Substitutions in an antibody Fv against a bacterial DUF1214 domain-containing protein

Target sequence: MFENRPTETQYFYTDNDASGTQMSGGESYEITFAPGQEPPVDGFWSLTLYNDKHLFHANELKRYSLGTKNKDLKRNPDGSLTLYAGAKSPGSDKEANWLPAPDGTFSLYIRAYWGKEPILDGSWQPPSIKRRA

Starting Fv, numbered sequentially along each chain: VH: EVQLQESGPSLVKPSQTLSLTCSVTGDLIKYKNWSWIRKFPGNKLEYMGYILSGGSKVYHPSLKSRISITRDTSKNQYYLQLNSVTTEDTATYYCASLDGDVWGAGTTVTVSS VL: DIVLTQSPATLSVTPGDSVSLSCRASQSVDDELHWYQQKSHESPRLLIKYASKLVSGIPSRFSGSGSGTDFTLSINSVETEDFGMYFCQQSIGLIPTFGGGTKLEIK

The predicted pose of the binder on its target:
């Protein structure tokens, strides 16, 4: 068997929301994966939040990432998945999908372990990060 | 078999820009993640930064104001630029895969007048 | 930065001895702790991934253990080719960091 594949783990990083503005925890953000468009992996994926010193943000939930291993994630009725980032809770009904952020600037980082072909060839890309009003 | 080879000057004067090339054979750089790491005299290793397959770059905070990592997928090369060097930047510079499986042989750069 | 403190700084042993090298992290790195060997005039060589996963092609006398903040690299029956520097590295932070290293040398 011939093996000529890219790496098993792929990474996607951003400091900015969809408008190109640097993200800050004083605002609220949504990361929505359309139906069937969660990172296509044979393994697992995670969305991790880092503060401006490139470290985890300590928070009361002790939650530093959300992804495949979080059994309590709630999907929208149409099958999409929305994750929330910000310093303020998006409400109790969305807390399972909330990744707490510091008041200051932060970054988001997707790790995709054992990516399927769309991750390997680049045809899958993470969604834009929408800032909420 | 994946091979990485650093190339560039061995001597750079203070305040100049250090420019290094990593040439990669045996794999396509566009699909993987690639880093620059340096080893100071005294055996201290520092992870300088990396470029992801999607083109995003992550830099060590202490270097962010003067480091640039770029790539040319058509030449299968990626690059390090470090501006405004001082004698404290004297080190052996390595290119490596982000996951650490493959390293170049390293190139020693001395910053001296 | 996440600081990794390796001890001892130098470990002098006779071939055939079994040894343990310590790496302690300033904060939890879960299992995202990796071990490298670097011999004189060579590039670093990955030995152990994710605290305990032996890399393909590395002799089974090497093993890793630990989680969180305390990690150990063990070498069962040191061989002459094992002498050199050993570094731990964490990958849980956005920028990886290395420990200061342990020199394994012949007694």
């Amino acid at each position: 068997m011939f093996e000529n594949r890219p790496t098993e783990t792929q990474y996607f990083y951003t400091d900015n929301d969809a408008s190109g503005t640097q993200m800050s925890g004083g605002e609220s953000y949504e990361i929505t994966f359309a139906p069937g468009q969660e990172p296509p992996v044979d393994g697992f994926w995670s969305l991790t939040l880092y503060n401006d010193k490139h470290l985890f943000h300590a928070n009361e939930l002790k939650r530093y990432s959300l992804g495949t291993k979080n059994k309590d994630l709630k999907r929208n009725p149409d099958g999409s998945l929305t994750l929330y980032a910000g310093a303020k809770s998006p409400g109790s009904d969305k807390e399972a999908n909330w990744l707490p952020a510091p008041d200051g600037t932060f970054s988001l980082y997707i790790r995709a372990y054992w990516g399927k072909e769309p991750i390997l060839d680049g045809s899958w890309q993470p969604p834009s990060i929408k800032r909420r009003a | 078999e994946v091979q990485l080879q650093e190339s560039g000057p061995s001597l750079v004067k203070p305040s100049q820009t250090l420019s290094l090339t990593c040439s990669v054979t045996g794999d396509l750089i566009k699909y993987k993640n690639w880093s620059w790491i340096r080893k100071f005299p005294g055996n201290k290793l520092e992870y300088m930064g990396y470029i992801l397959s999607g083109g995003s770059k992550v830099y060590h905070p202490s270097l962010k104001s003067r480091i640039s990592i770029t790539r040319d997928t058509s030449k299968n090369q990626y690059y390090l630029q470090l501006n405004s060097v001082t004698t404290e930047d004297t080190a052996t510079y390595y290119c490596a895969s982000l996951d650490g499986d493959v390293w170049g042989a390293g190139t020693t750069v001395t910053v001296s007048s | 930065d996440i600081v990794l403190t390796q001890s001892p700084a130098t470990l002098s042993v006779t071939p055939g001895d079994s040894v343990s090298l310590s790496c302690r992290a300033s904060q939890s790195v879960d299992d995202e702790l990796h071990w490298y060997q670097q011999k004189s005039h060579e590039s670093p060589r990955l030995l152990i991934k994710y605290a305990s996963k032996l890399v393909s092609g590395i002799p089974s006398r090497f093993s890793g253990s630990g989680s969180g903040t305390d990690f150990t690299l063990s070498i069962n029956s040191v061989e002459t080719e094992d002498f050199g520097m050993y570094f731990c590295q964490q990958s849980i932070g956005l920028i990886p960091t290395f420990g200061g290293g342990t020199k394994l040398e012949i007694k």

Every structure and effect reported here comes from computer prediction, not from measurement.

Q: How does the starting design respond to heavy-chain L52P with light-chain I92N?

A: Predicted affinity is about the same, so the start remains the incumbent. Leu52 rests against target Tyr11 and Phe12, whereas proline only grazes target Gln10. Asn92 gives up isoleucine's contact with target Phe56, but its backbone still bonds to target Tyr50 and now reaches Arg111. The Fv shifts, and new contacts, including a salt bridge from heavy-chain Lys32 to target Glu8, may offset the losses.

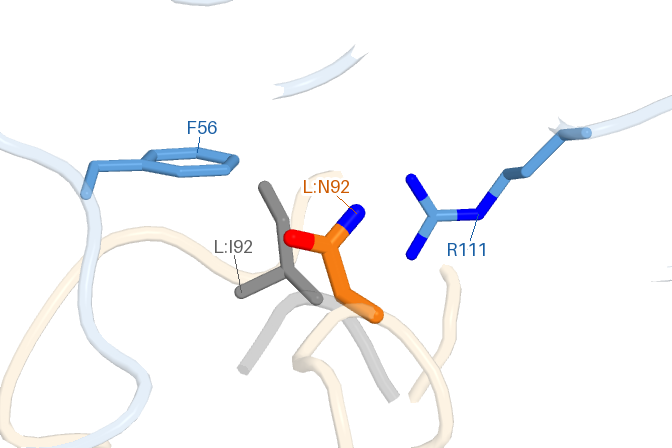
Light-chain I92N near target Phe56 and Arg111, with the old side chain gray, the new one orange and target residues blue. Only one of the repeated predictions is pictured each time, with dashes for its possible hydrogen bonds; a bond that most other predictions lack is treated as absent in the text.

Q: What follows from heavy-chain Y59F with light-chain I92V?

A: Predicted binding hardly changes, and the incumbent stays. Either ring at position 59 just brushes target His54. Valine, a smaller branched hydrophobe, preserves both the backbone hydrogen bond to target Tyr50 and the packing against Phe56.

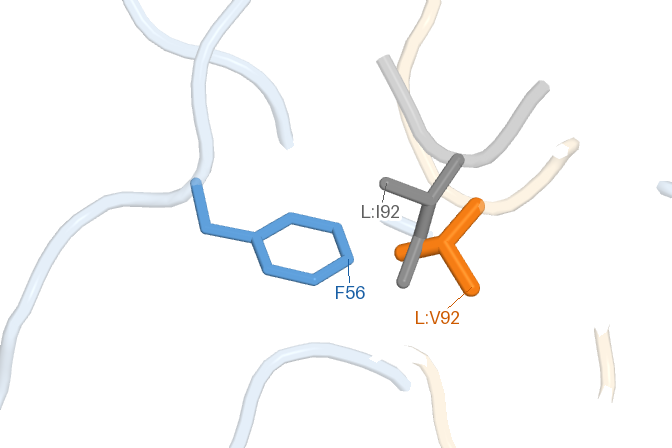
Light-chain I92V beside target Phe56.

Q: What about heavy-chain L52A and K57R?

A: This mutant is a far poorer predicted binder, with no reliable placement on the target. Lys57 only skims target Tyr13, while Leu52 covers target Tyr11 and Phe12. Alanine may leave those rings uncovered, but proline was tolerated without that packing, so the old contacts do not fully explain the drop.

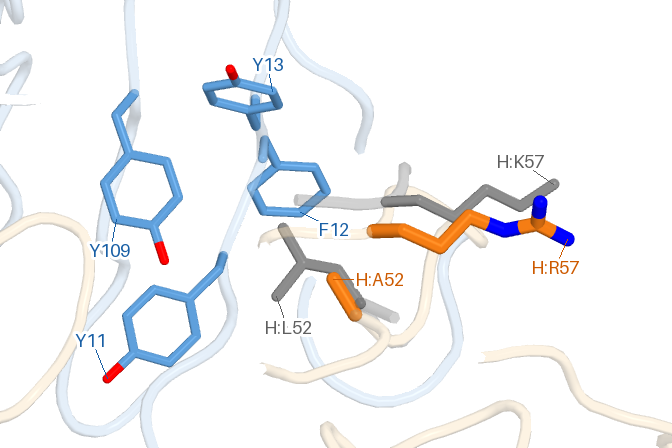
Heavy-chain L52A and K57R with target Tyr11, Phe12, Tyr13 and Tyr109.

Q: How does heavy-chain Y59F fare alongside light-chain L94R?

A: Predicted binding is much weaker, and the pose becomes uncertain. Y59F was tolerated earlier, which points to L94R. Leu94 nestles among target Tyr13, Tyr50, His54 and Tyr109, an aromatic pocket that probably suits a compact hydrophobe better than a long, charged side chain.

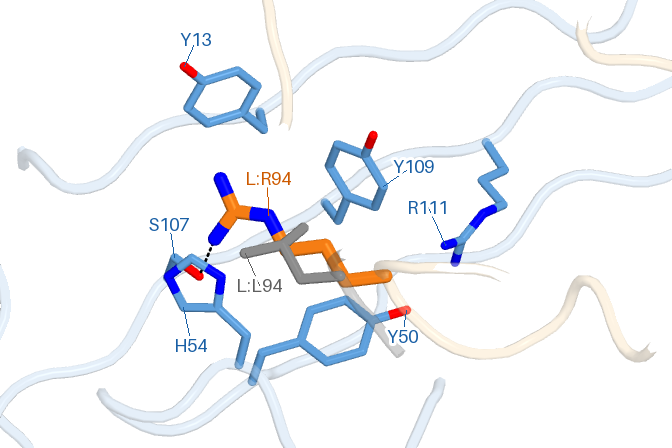
Light-chain L94R among target Tyr13, Tyr50, His54 and Tyr109.

Q: What happens with heavy-chain V58H and Y59H?

A: Predicted affinity is lower. Val58 lies against target Tyr13, but the larger, more polar His58 merely grazes target Tyr109, and His59 makes no lasting contact. The Fv moves, breaking the backbone bond from heavy-chain Tyr31 to target Gln10 and lifting heavy-chain Pro61 off target His54. A new salt bridge between light-chain Asp31 and target Lys69 apparently cannot compensate.

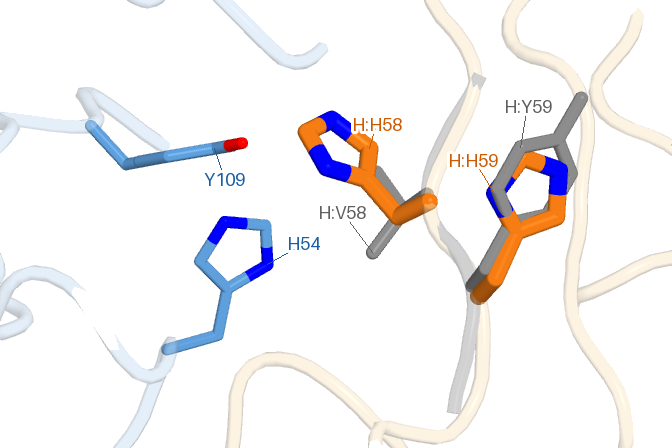
Heavy-chain V58H and Y59H near target His54 and Tyr109, with the old binder laid onto the new pose.

Q: What is the effect of heavy-chain K32T with L98S?

A: The mutant is predicted to bind far more weakly and cannot be placed with confidence. Lys32 has only a glancing contact with target Pro6, while Leu98 presses on target Tyr11. Trading that nonpolar surface for a small hydroxyl side chain is a plausible cause, though neither substitution is tested alone.

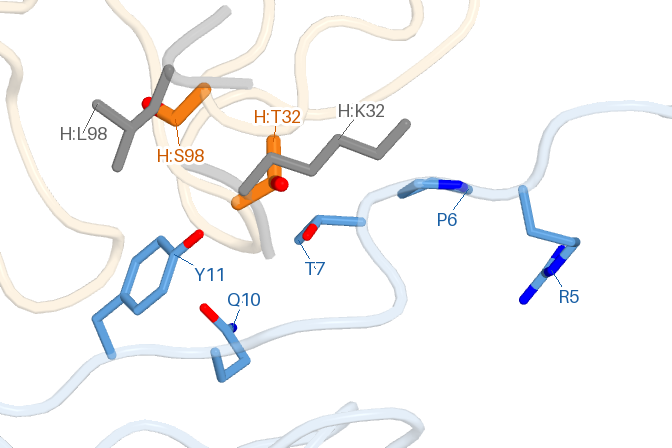
Heavy-chain K32T and L98S near target Pro6, Gln10 and Tyr11.

Q: And heavy-chain K57T with D101Y?

A: Predicted affinity stays level, leaving the start as the incumbent. Threonine brushes target Tyr13 just as lysine does. Asp101 has no persistent partner, whereas tyrosine lays its ring against target Pro6. Aromatic rings often pair well with proline, but the added contact brings no evident gain here.

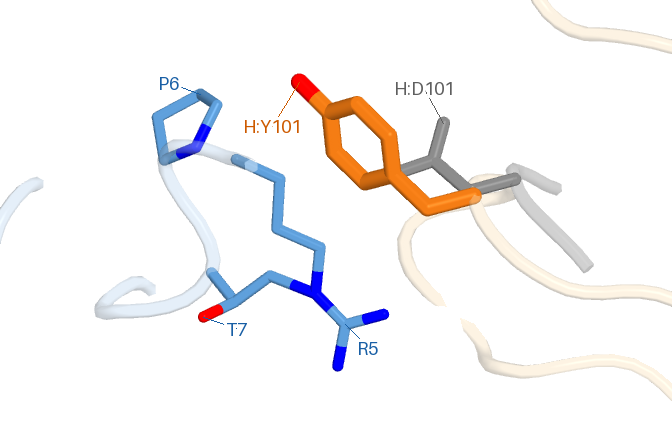
Heavy-chain D101Y beside target Arg5, Pro6 and Thr7.

Q: What do heavy-chain D99N and light-chain L94Q do?

A: They give a poorer predicted binder with no dependable pose. Asp99 scarcely reaches target Thr7, so the larger loss is probably Leu94 in its aromatic pocket. Glutamine is uncharged, which suggests that polarity at this position is unwelcome even without arginine's charge.

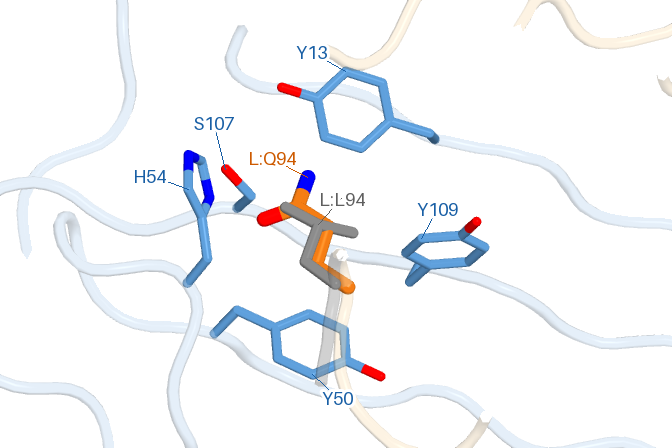
Light-chain L94Q among target Tyr13, Tyr50, His54 and Tyr109.

Q: How does heavy-chain D99E perform with D101Y?

A: Predicted binding is stronger, and this mutant becomes the incumbent. Where Asp99 only skims target Thr7, the longer glutamate lies against target Tyr11 and hydrogen bonds to it. Tyr101 again meets target Pro6. Since D101Y brought no gain with K57T, the extra reach at position 99 is the likelier cause, although the two may cooperate.

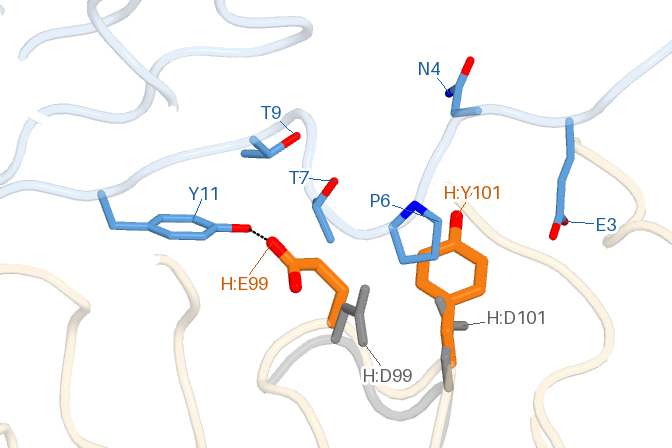
Heavy-chain D99E and D101Y with target Pro6, Thr7 and Tyr11.

Q: On this background, what comes of light-chain K53N and I92E?

A: Predicted affinity is essentially unchanged, and neither is kept. Position 53 has no stable contact before or after. Glu92 retains the backbone bonds to target Tyr50 and Arg111 and still leans on Phe56, consistent with a position that works mainly through its backbone. Elsewhere, light-chain Asp30 gains a salt bridge to target Lys69, while heavy-chain Tyr101 leaves target Pro6.

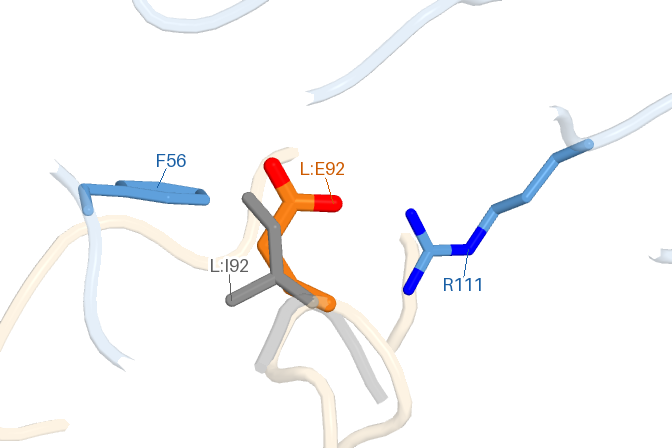
Light-chain I92E beside target Phe56 and Arg111.

Q: What about heavy-chain G54S with light-chain V55I?

A: The mutant is a comparable predicted binder, so the incumbent holds. Neither position consistently touches the target in either form, which probably leaves these small additions little to affect.

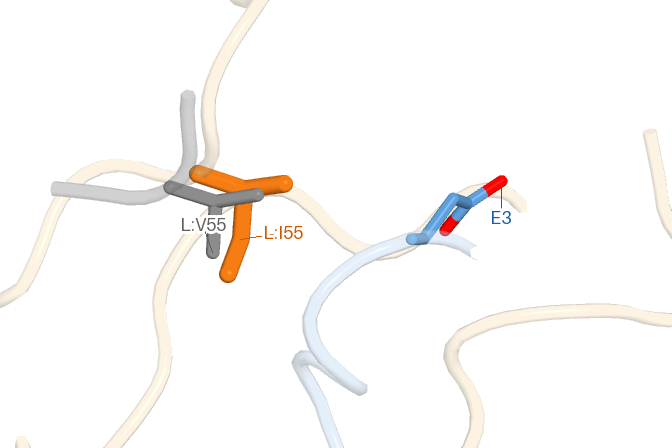
Light-chain V55I with target Glu3.

Q: What results from heavy-chain Y31F with light-chain Y50S?

A: Predicted binding is about as strong as before, and the pair is set aside. Phe31 keeps the backbone bond to target Gln10 and the packing on Asp121, neither of which seems to need the hydroxyl. Serine loses light-chain Tyr50's contact with target Tyr113, and heavy-chain Asn33 comes away from target Tyr11, so these contacts appear dispensable here.

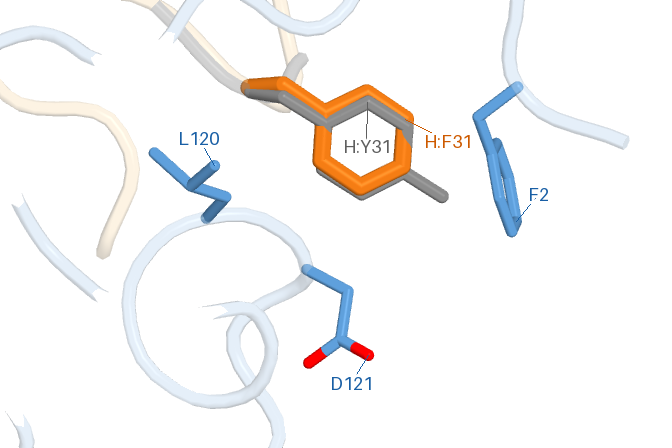
Heavy-chain Y31F near target Phe2, Leu120 and Asp121.

Q: What is the outcome of light-chain V55M and G93L?

A: The mutant is predicted to bind more tightly and takes over as the incumbent. Met55, like valine, makes no lasting contact. Gly93 only grazes target Tyr50 and Arg111, but leucine packs against target Phe56 while its backbone bonds to Arg111. Covering that hydrophobic ring plausibly explains the gain, though V55M may contribute indirectly.

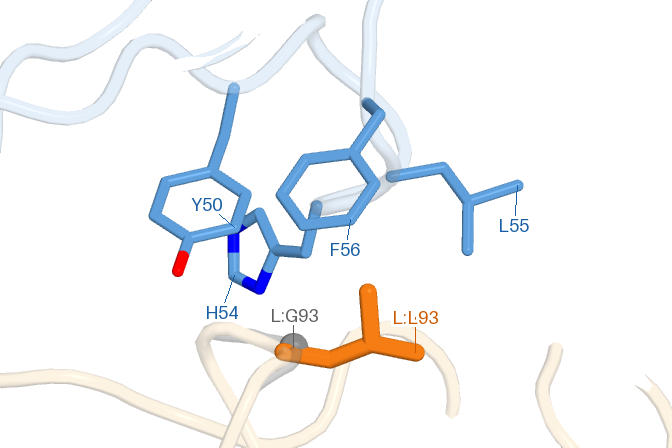
Light-chain G93L with target Tyr50, His54, Leu55 and Phe56.

Q: How do light-chain D30E and D31S compare?

A: Predicted affinity is higher, and both pass into the new incumbent. Neither position holds a contact with the target before or after, so direct contacts do not explain this. A salt bridge appears between light-chain Lys53 and target Glu8, perhaps an indirect effect of removing a negative charge.

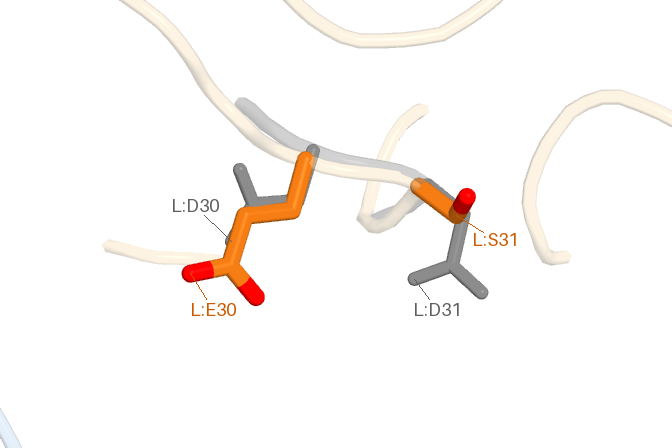
Light-chain D30E and D31S, with no target residue close enough to be drawn.

Q: What happens with heavy-chain E99L and light-chain L93K?

A: Predicted binding is far weaker, and no trustworthy pose emerges. In the incumbent, Glu99 rests on target Tyr11, and Leu93 covers target Leu55 and Phe56 while bonding through its backbone to Arg111. Lysine would bring a positive charge to a hydrophobic patch near that arginine, and Leu99 has no polar tip for the tyrosine. Either could be responsible.

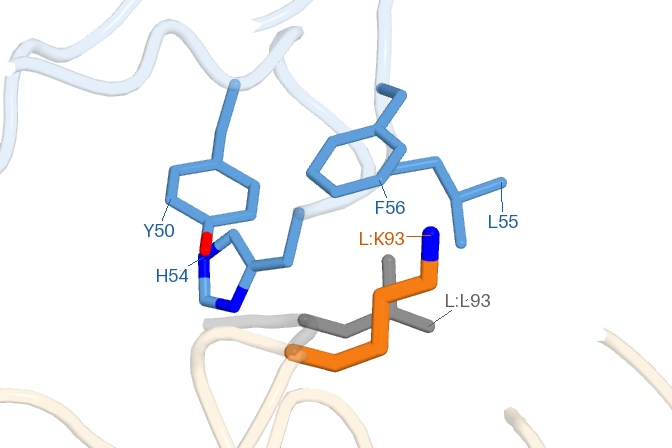
Light-chain L93K with target Tyr50, His54, Leu55 and Phe56.

Q: What follows from heavy-chain W34M with light-chain L93A?

A: This is a much poorer predicted binder, and the incumbent stands. Alanine only skims the patch that Leu93 covers. The light-chain Lys53 salt bridge, the light-chain Ser91 backbone bond to target Arg111 and the heavy-chain Lys32 contact with target Thr7 also vanish, despite new contacts with target His54 and Asp121. Lost packing probably matters, but earlier designs manage with glycine here. Position 34 makes no lasting target contact, yet removing its tryptophan could unsettle the heavy-chain loop.

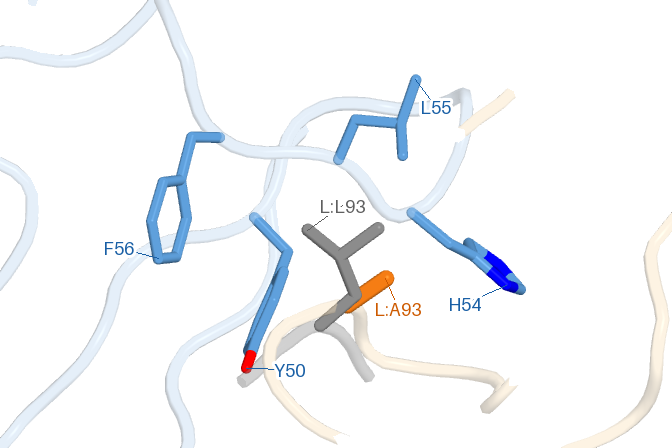
Light-chain L93A with target Tyr50, His54, Leu55 and Phe56.

The best design overall carries heavy-chain D99E and D101Y with light-chain D30E, D31S, V55M and G93L. It is a far better predicted binder than the start, with a confidently modelled interface.

Final sequence: VH: EVQLQESGPSLVKPSQTLSLTCSVTGDLIKYKNWSWIRKFPGNKLEYMGYILSGGSKVYHPSLKSRISITRDTSKNQYYLQLNSVTTEDTATYYCASLEGYVWGAGTTVTVSS VL: DIVLTQSPATLSVTPGDSVSLSCRASQSVESELHWYQQKSHESPRLLIKYASKLMSGIPSRFSGSGSGTDFTLSINSVETEDFGMYFCQQSILLIPTFGGGTKLEIK

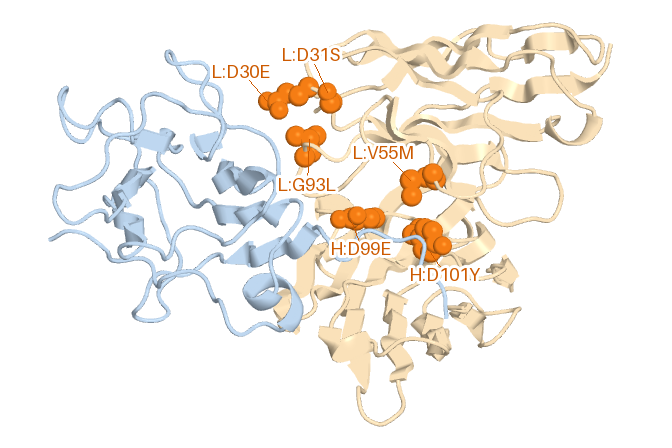
The final complex, with the target pale blue, the binder pale orange and side chains that differ from the start as orange spheres.

Against this target, the predictions favor nonpolar side chains on its aromatic surfaces. Light-chain Leu94 fills the pocket of target Tyr13, Tyr50, His54 and Tyr109, and light-chain Leu93 covers target Leu55 and Phe56. Heavy-chain Leu52, Leu98 and Glu99 gather around target Tyr11, with glutamate's reach apparently useful, while heavy-chain Val58 meets target Tyr13.

Hydrogen bonds surround this packing. Heavy-chain Asn33 and Ser53 engage target Gln10, heavy-chain Tyr50 engages target Tyr109, and the backbone of light-chain positions 91 to 93 holds target Arg111. Light-chain position 92 accepts varied side chains.

The predictions argue against polar or charged residues at light-chain 94, lysine or alanine at light-chain 93, alanine or serine replacing the leucines at heavy-chain 52 and 98 respectively, and histidines at heavy-chain 58 and 59. Because every mutant pairs two substitutions, each of these preferences remains an inference.